Q: The target is a DUF6922 domain-containing protein from Bacteroidota, possibly a single domain of it: MNTPKPHITDLSSHIFWDTDINSLDFESDAKLITHRVLEYGVLSDWQLIKKFYGLPKIKEIAVSLRTLDDVTLAFLCTIFHLQKTDFRCYRLRQSTGNSWTY

The starting nanobody, numbered sequentially like the target, is: QVQLQESGGGLVQAGGSLRLSCAASGTGFSIYLMGWYRQAPGKEREFVAAIFENGFAFYADSVKGRFTISRDNAKNTVYLQMNSLKPEDTAVYYCAVRTFNRRTGESYRYWGQGTQVTVSS

This is the structural model for those sequences.
């Protein structure tokens, strides 16, 4: 990595409402961090994980997440040039017949 | 705290254009994402377009190239320019915003009441 490792407190603290933020590791908790930033983070949080993890890693994580709201899903489809069916959350949603964003 | 007022809906013939507006009012919040959803009778509400505070915009595949989203940050207003309208675009269009409180960092999601767009064949 050419990018310095960010400190976990550089992320908005409110997205970790149920976890002591100081117990998180940017590398080993990448899935949790990415999910919270995508769903609840502000633009600066997104730019931070994009710089540190890179788009390929974010893409890999994002397609494996069980839940994403419709706006987040559309954003990810746009930036990664993917279809909704490439996402686990969308396939799970179709099997239950429910929308998780309403 | 945030109130949304949509306008610009109406009846238009296929191939026509409409421009929707949504003004957000309130204090103490930053509005980092503004967008539009739509819902046709008997169908699920679907994402149409959204735009970040920095101007990055993204669209559903069904409207790319025909619709353009823009925002005026000074007025906290988002616009949806809809060109080359088709009967399939007939729906109630909802403004939606995501905010965060600068003091607390809390984020909130707000929906407008909707505006009807009807495209006749």
């Amino acid at each position: 990595m050419n990018t310095p490792k960010p400190h976990i407190t550089d992320l908005s603290s409110h997205i970790f409402w149920d976890t002591d933020i100081n117990s998180l590791d940017f590398e080993s908790d990448a899935k949790l961090i990415t999910h919270r930033v995508l769903e609840y983070g502000v633009l600066s949080d997104w730019q931070l994980i994009k710089k540190f993890y890179g788009l390929p890693k974010i893409k890999e994580i994002a397609v494996s997440l069980r839940t994403l709201d419709d706006v987040t899903l559309a954003f990810l489809c746009t930036i990664f040039h993917l279809q909704k069916t490439d996402f686990r959350c969308y396939r799970l949603r179709q099997s239950t017949g429910n929308s998780w964003t309403y | 705290q945030v109130q949304l007022q949509e306008s610009g809906g109406g009846l238009v013939q296929a191939g026509g254009s409409l421009r929707l507006s949504c003004a957000a009012s309130g204090t103490g919040f930053s509005i980092y994402l503004m967008g539009w959803y739509r819902q046709a009778p008997g169908k699920e509400r679907e994402f149409v377009a959204a735009i970040f505070e920095n101007g990055f915009a993204f669209y559903a595949d069904s409207v790319k190239g025909r619709f353009t989203i823009s925002r005026d940050n000074a007025k906290n207003t988002v616009y949806l320019q809809m060109n080359s309208l088709k009967p399939e675009d007939t729906a109630v269009y909802y403004c939606a915003v995501r905010t965060f409180n600068r003091r607390t960092g809390e984020s909130y999601r707000y929906w407008g009441q909707g505006t009807q767009v009807t495209v006749s064949s």

A: All structures and outcomes here come from computation, not measurement.

Q: The first trial is p.Phe58Ala + p.Phe100Lys + p.Arg109Asn. Binder Phe58 rests on target Val71, Ala74, Phe75 and Thr78, and Phe100 on target Val42. Arg109 forms a salt bridge with target Asp69 and hydrogen-bonds to the Glu39 backbone. What happens?

A: The combination is predicted to be severely damaging, and no reliable pose emerges. It removes two aromatic rings and a charge pair, any of which could matter.

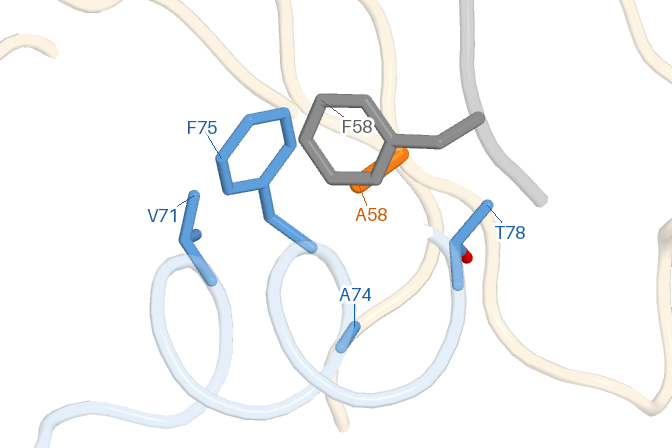
The p.Phe58Ala replacement near Val71, Ala74, Phe75 and Thr78, with the old side chain gray, the new orange and target residues blue. Throughout, dashed lines are the polar contacts of just the one model drawn; only those that persist from model to model count as bonds in the text.

Q: What about p.Phe52Ile + p.Phe56Tyr? In CDR2, Phe52 touches target Leu43 and Phe75, while Phe56 touches target Phe75 and Ile79.

A: Heavy damage is predicted, with no dependable placement. This greasy patch may suit neither a smaller, branched side chain nor an added hydroxyl.

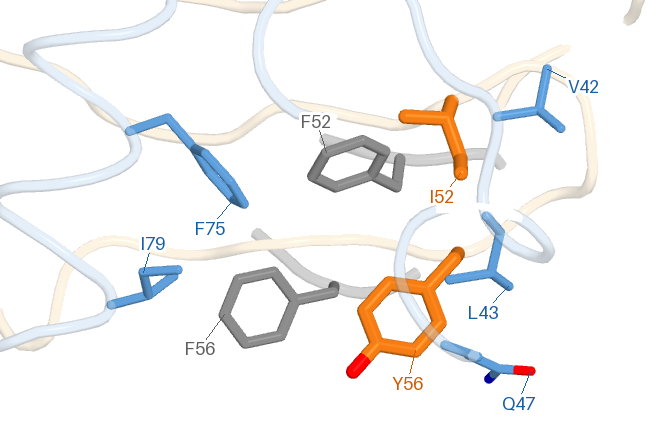
The p.Phe52Ile + p.Phe56Tyr pair near target Leu43, Phe75 and Ile79.

Q: Next is p.Asn54Ser + p.Arg98Tyr + p.Phe100Tyr. Asn54 meets target Leu43, Arg98 pairs with target Asp69 and touches Val71, and Phe100 covers target Val42.

A: These are predicted to be very damaging, leaving the pose uncertain. Tyrosine cannot reproduce arginine's salt bridge, though the other replacements may contribute.

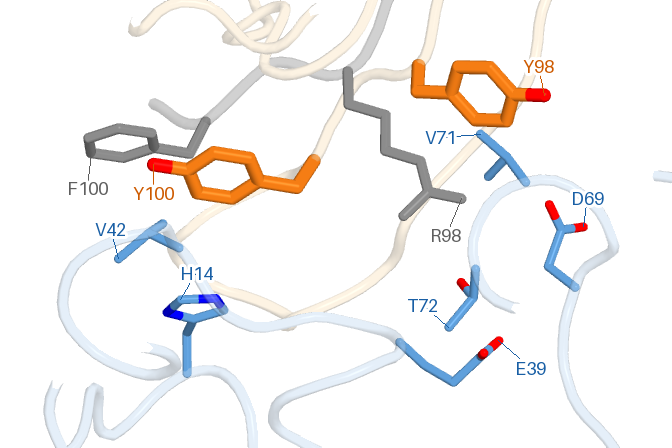
The p.Arg98Tyr + p.Phe100Tyr replacements near target Val42, Asp69 and Val71.

Q: And p.Gly105Asn? This CDR3 glycine hydrogen-bonds through its backbone to target His14.

A: It is predicted to be advantageous, and the variant becomes the template. Asn105 hydrogen-bonds to target Ser13 instead, so an amide probably suits this polar spot.

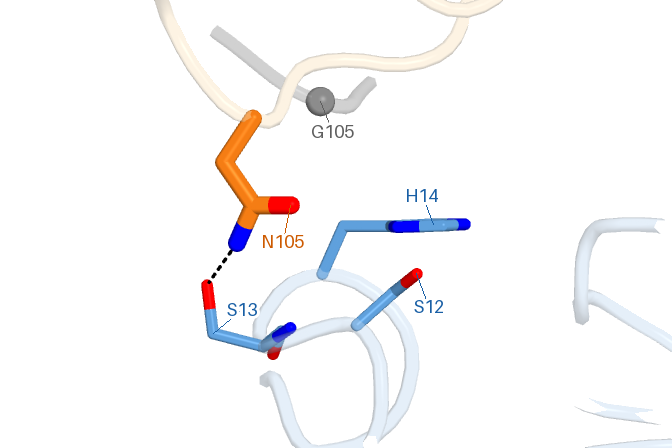
The p.Gly105Asn replacement beside target Ser12, Ser13 and His14.

Q: How does p.Phe52Trp + p.Phe58Trp + p.Arg98Thr compare? Phe52 lies against target Leu43 and Phe75, and Phe58 against target Val71, Ala74, Phe75 and Thr78. Arg98 now only grazes target Glu39, Asp69 and Val71.

A: The set is predicted to be advantageous, and all three join the template. Trp58 keeps the packing and adds a hydrogen bond to the target Val71 backbone, Trp52 rests on target Leu43, and Thr98 has no lasting contact.

Binder Tyr32 gains contact with target Gly41, and binder Glu53 with Leu43, while binder Tyr37 loses its packing on Val71 and Arg109 its bond to Glu39. Tryptophan's broad ring and NH donor plausibly help, but no single replacement can take the credit.

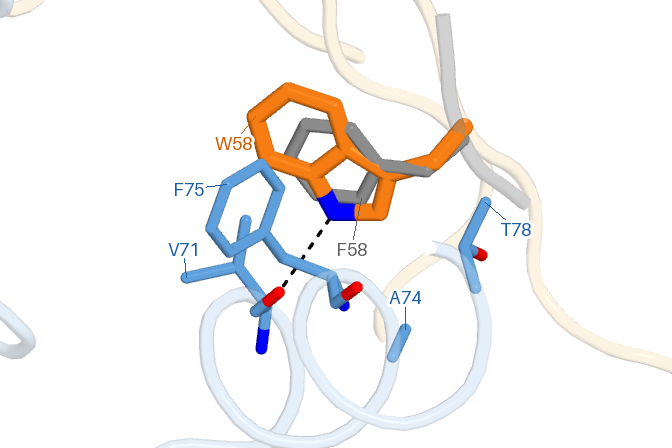
The p.Phe58Trp replacement against target Val71, Ala74, Phe75 and Thr78.

Q: Consider p.Tyr32Arg + p.Tyr59Thr + p.Phe100Trp. Tyr32, in CDR1, contacts target Gly41 and Val42, Tyr59 brushes target Ala74, and Phe100 now touches target Ser12, His14 and Val42.

A: The prediction is severely damaging, without a trustworthy complex. Added charge and bulk around target Val42 are possible causes.

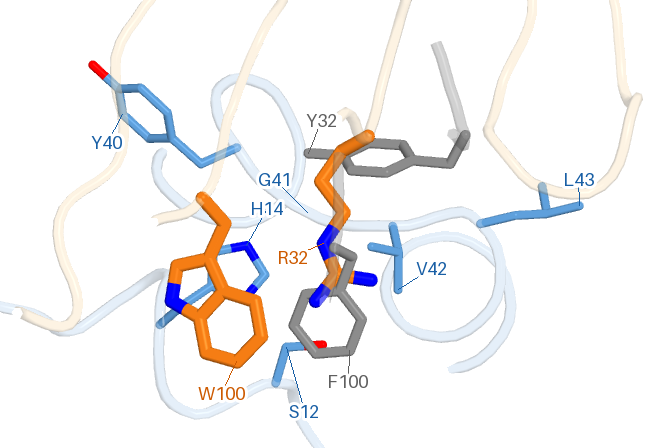
The p.Tyr32Arg + p.Phe100Trp replacements near target His14, Gly41 and Val42.

Q: What of p.Glu53Gln + p.Phe56Tyr + p.Ser107Asp? These residues touch target Leu43, Phe75 with Ile79, and His14, respectively.

A: They too are predicted to be highly damaging, and the binder finds no clear position. The hydroxyl at 56 is again a suspect, as are the two changes in charge.

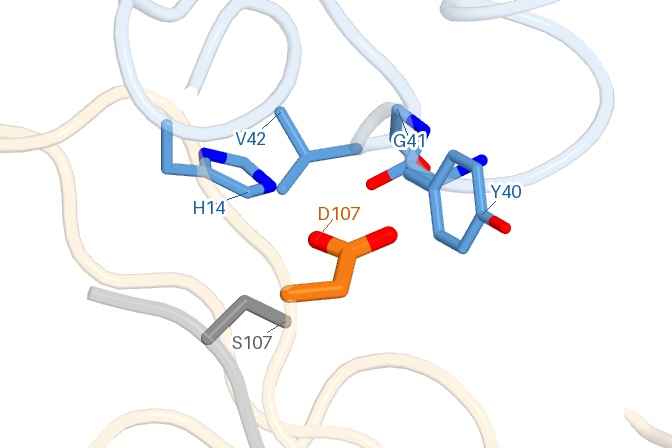
The p.Ser107Asp replacement, overlaid on the template's pose, near target His14, Tyr40 and Val42.

Q: Then comes p.Phe100Leu + p.Asn101Ser, in CDR3. Phe100 sits on target Ser12, His14 and Val42, while Asn101 has no persistent contact.

A: This pair is predicted to be advantageous and is carried into the template. Leu100 touches only target His14, Ser101 stays clear, and binder Tyr32 leaves target Gly41. Tyr32 also hydrogen-bonds to the target Tyr40 backbone in this model. A smaller residue at 100 may give it room, although the serine could contribute.

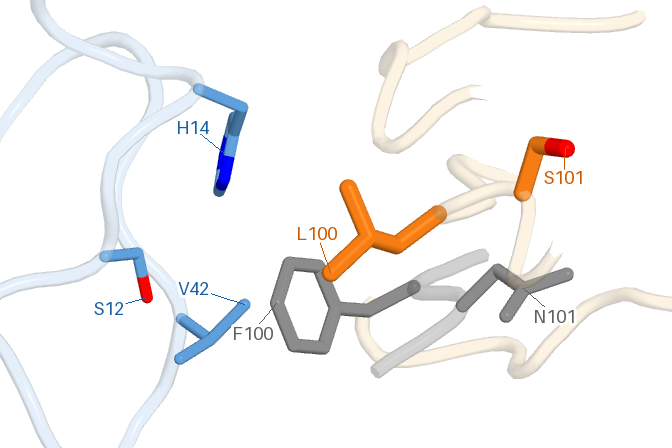
The p.Phe100Leu + p.Asn101Ser pair with target Ser12, His14 and Val42.

Q: How about p.Glu53Ala + p.Phe56Asn + p.Leu100Glu? Glu53 leans on target Leu43, Phe56 on target Phe75 and Ile79, and Leu100 on target His14.

A: Major damage is predicted, and no pose is convincing. Swapping two hydrophobic side chains for polar ones and shortening a third residue probably sacrifices packing.

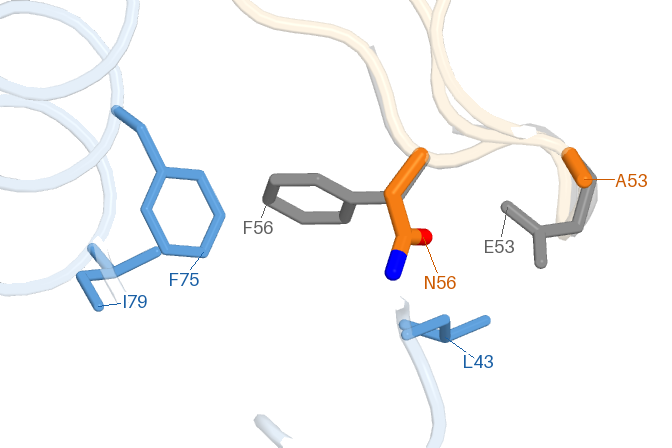
The p.Phe56Asn + p.Glu53Ala replacements, overlaid on the template's pose, near target Leu43, Phe75 and Ile79.

Q: What does p.Leu100Tyr do alone, given leucine's contact with target His14?

A: It is predicted to be damaging. Tyr100 keeps His14 and reaches target Val42, but binder Tyr32 loses its hydrogen bond to target Tyr40. The ring may crowd Tyr32, so an extra contact need not be a gain.

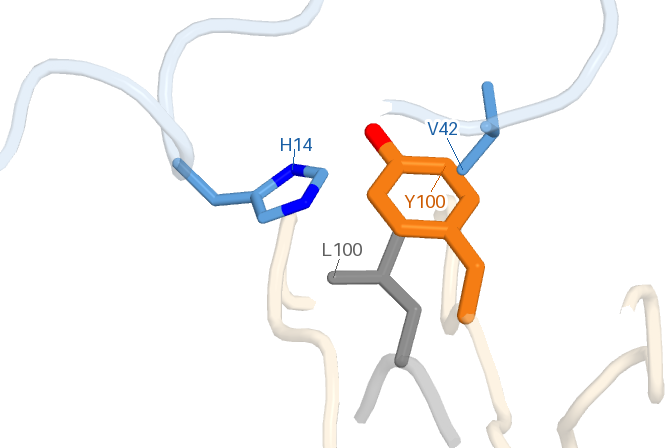
The p.Leu100Tyr replacement beside target His14 and Val42.

Q: Take p.Tyr32Phe + p.Trp58Phe. Tyr32 bonds to the target Tyr40 backbone and touches Val42. Trp58 bonds to the target Val71 backbone and covers Val71, Ala74, Phe75 and Thr78.

A: Together they are predicted to be strongly damaging. Both phenylalanines preserve the packing, and binder Tyr37 regains target Val71, yet both hydrogen bonds vanish. That suggests at least one of these donors matters.

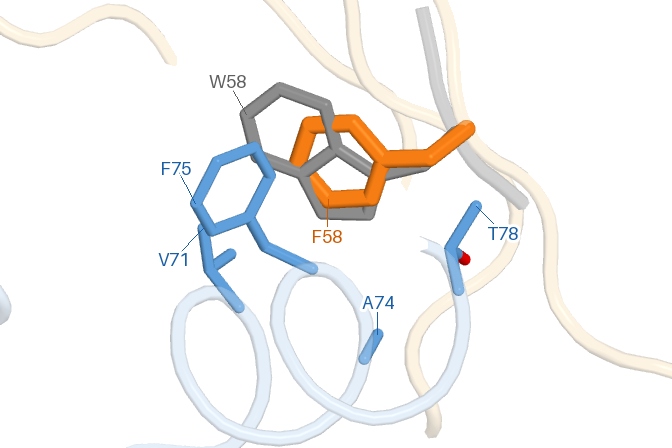
The p.Trp58Phe replacement against target Val71, Ala74, Phe75 and Thr78.

Q: And p.Leu33Thr, at a CDR1 residue that only skims target Val71?

A: The replacement is predicted to be severely damaging. Thr33 makes no stable contact, but so small a loss hardly explains the result. Leucine may support neighboring binder side chains.

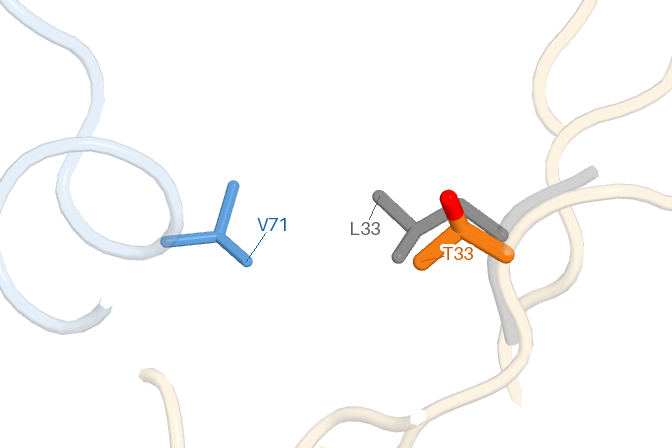
The p.Leu33Thr replacement near target Val71.

Q: What follows from p.Leu33Val + p.Phe56Tyr + p.Trp58Gly? Leu33 grazes target Val71, Phe56 meets target Phe75 and Ile79, and Trp58 spans the target helix from Val71 to Thr78.

A: This is predicted to be very damaging, with the placement unresolved. Glycine offers neither tryptophan's surface nor its side-chain hydrogen bond, a likely cost among the three changes.

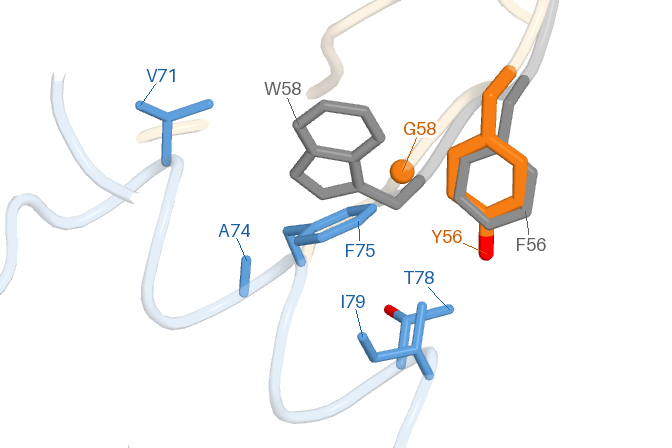
The p.Phe56Tyr + p.Trp58Gly replacements, overlaid on the template's pose, near target Val71, Phe75, Thr78 and Ile79.

Q: How does p.Tyr32Met + p.Phe56Tyr + p.Leu100Ile fare? Tyr32 engages target Tyr40 and Val42, Phe56 target Phe75 and Ile79, and Leu100 target His14.

A: Severe damage is predicted, and no credible pose forms. Methionine lacks tyrosine's hydroxyl. Every variant carrying Tyr56 also fares badly, though that replacement never appears alone.

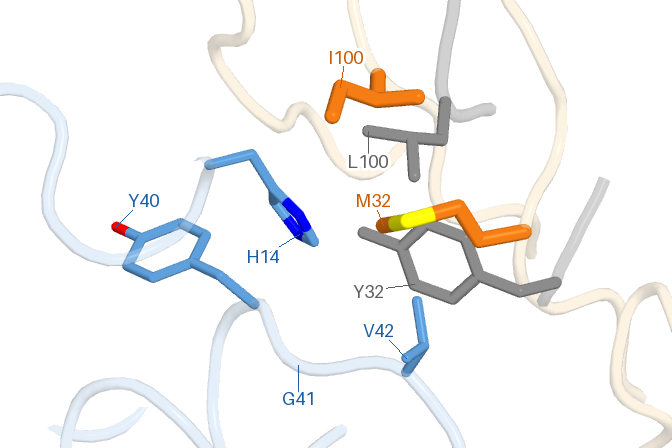
The p.Tyr32Met + p.Leu100Ile replacements near target His14, Tyr40 and Val42.

Q: What about p.Tyr32Ser + p.Asn54Leu? Tyr32 bonds to target Tyr40 and touches Val42, while Asn54 touches target Leu43.

A: The pair is predicted to be highly damaging, again without a settled pose. Serine has a hydroxyl but is probably too short to stand in for tyrosine. The effect of Leu54 cannot be separated out.

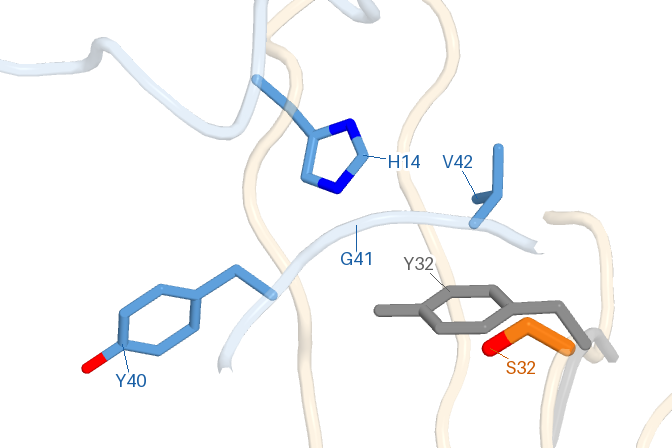
The p.Tyr32Ser replacement, overlaid on the template's pose, near target Tyr40, Gly41 and Val42.

Q: And p.Trp58Tyr alone? Trp58 packs along target Val71, Ala74, Phe75 and Thr78, bonding to the Val71 backbone.

A: It is predicted to be severely damaging, with no reliable complex. Tyrosine's donor sits differently from tryptophan's and may miss the backbone. Since Phe58 does allow a pose, the hydroxyl itself may also fit poorly.

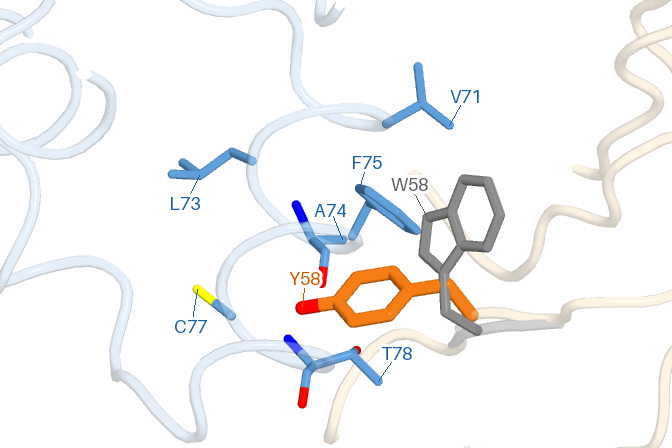
The p.Trp58Tyr replacement, overlaid on the template's pose, near target Val71, Ala74, Phe75 and Thr78.

Q: Which design comes out best?

A: The template carrying p.Phe52Trp + p.Phe58Trp + p.Arg98Thr + p.Phe100Leu + p.Asn101Ser + p.Gly105Asn is predicted to be far better than the start, with a confidently modelled interface: QVQLQESGGGLVQAGGSLRLSCAASGTGFSIYLMGWYRQAPGKEREFVAAIWENGFAWYADSVKGRFTISRDNAKNTVYLQMNSLKPEDTAVYYCAVTTLSRRTNESYRYWGQGTQVTVSS

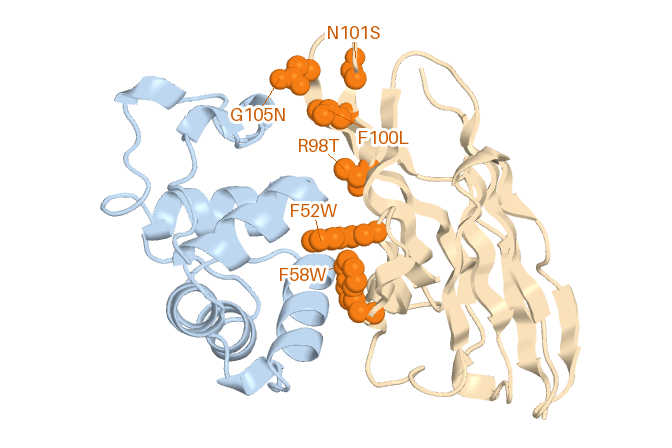
The whole final complex, with the target pale blue, the binder pale orange and side chains that differ from the start as orange spheres.

Q: What does this target want from a binder?

A: The predictions favor aromatic cover for its hydrophobic helices. Binder Trp58 spans target Val71 to Thr78 and bonds to the backbone, framework Phe47 meets Val71 and Ala74, Phe56 meets Phe75 and Ile79, and Trp52 ends up against Leu43, Trp46 and Phe75. Binder Glu53 and Asn54 also flank target Leu43.

Around that core, they favor well-placed polar groups: binder Tyr32 to the target Tyr40 backbone, Asn105 to Ser13, and Arg109 to Asp69. Binder Leu100 and Ser107 rest on target His14.

They disfavor tyrosine at binder positions 58 and 100, and threonine in place of Leu33. Polar groups at 56 and the loss of Tyr32 also look risky, though that evidence comes only from combined replacements.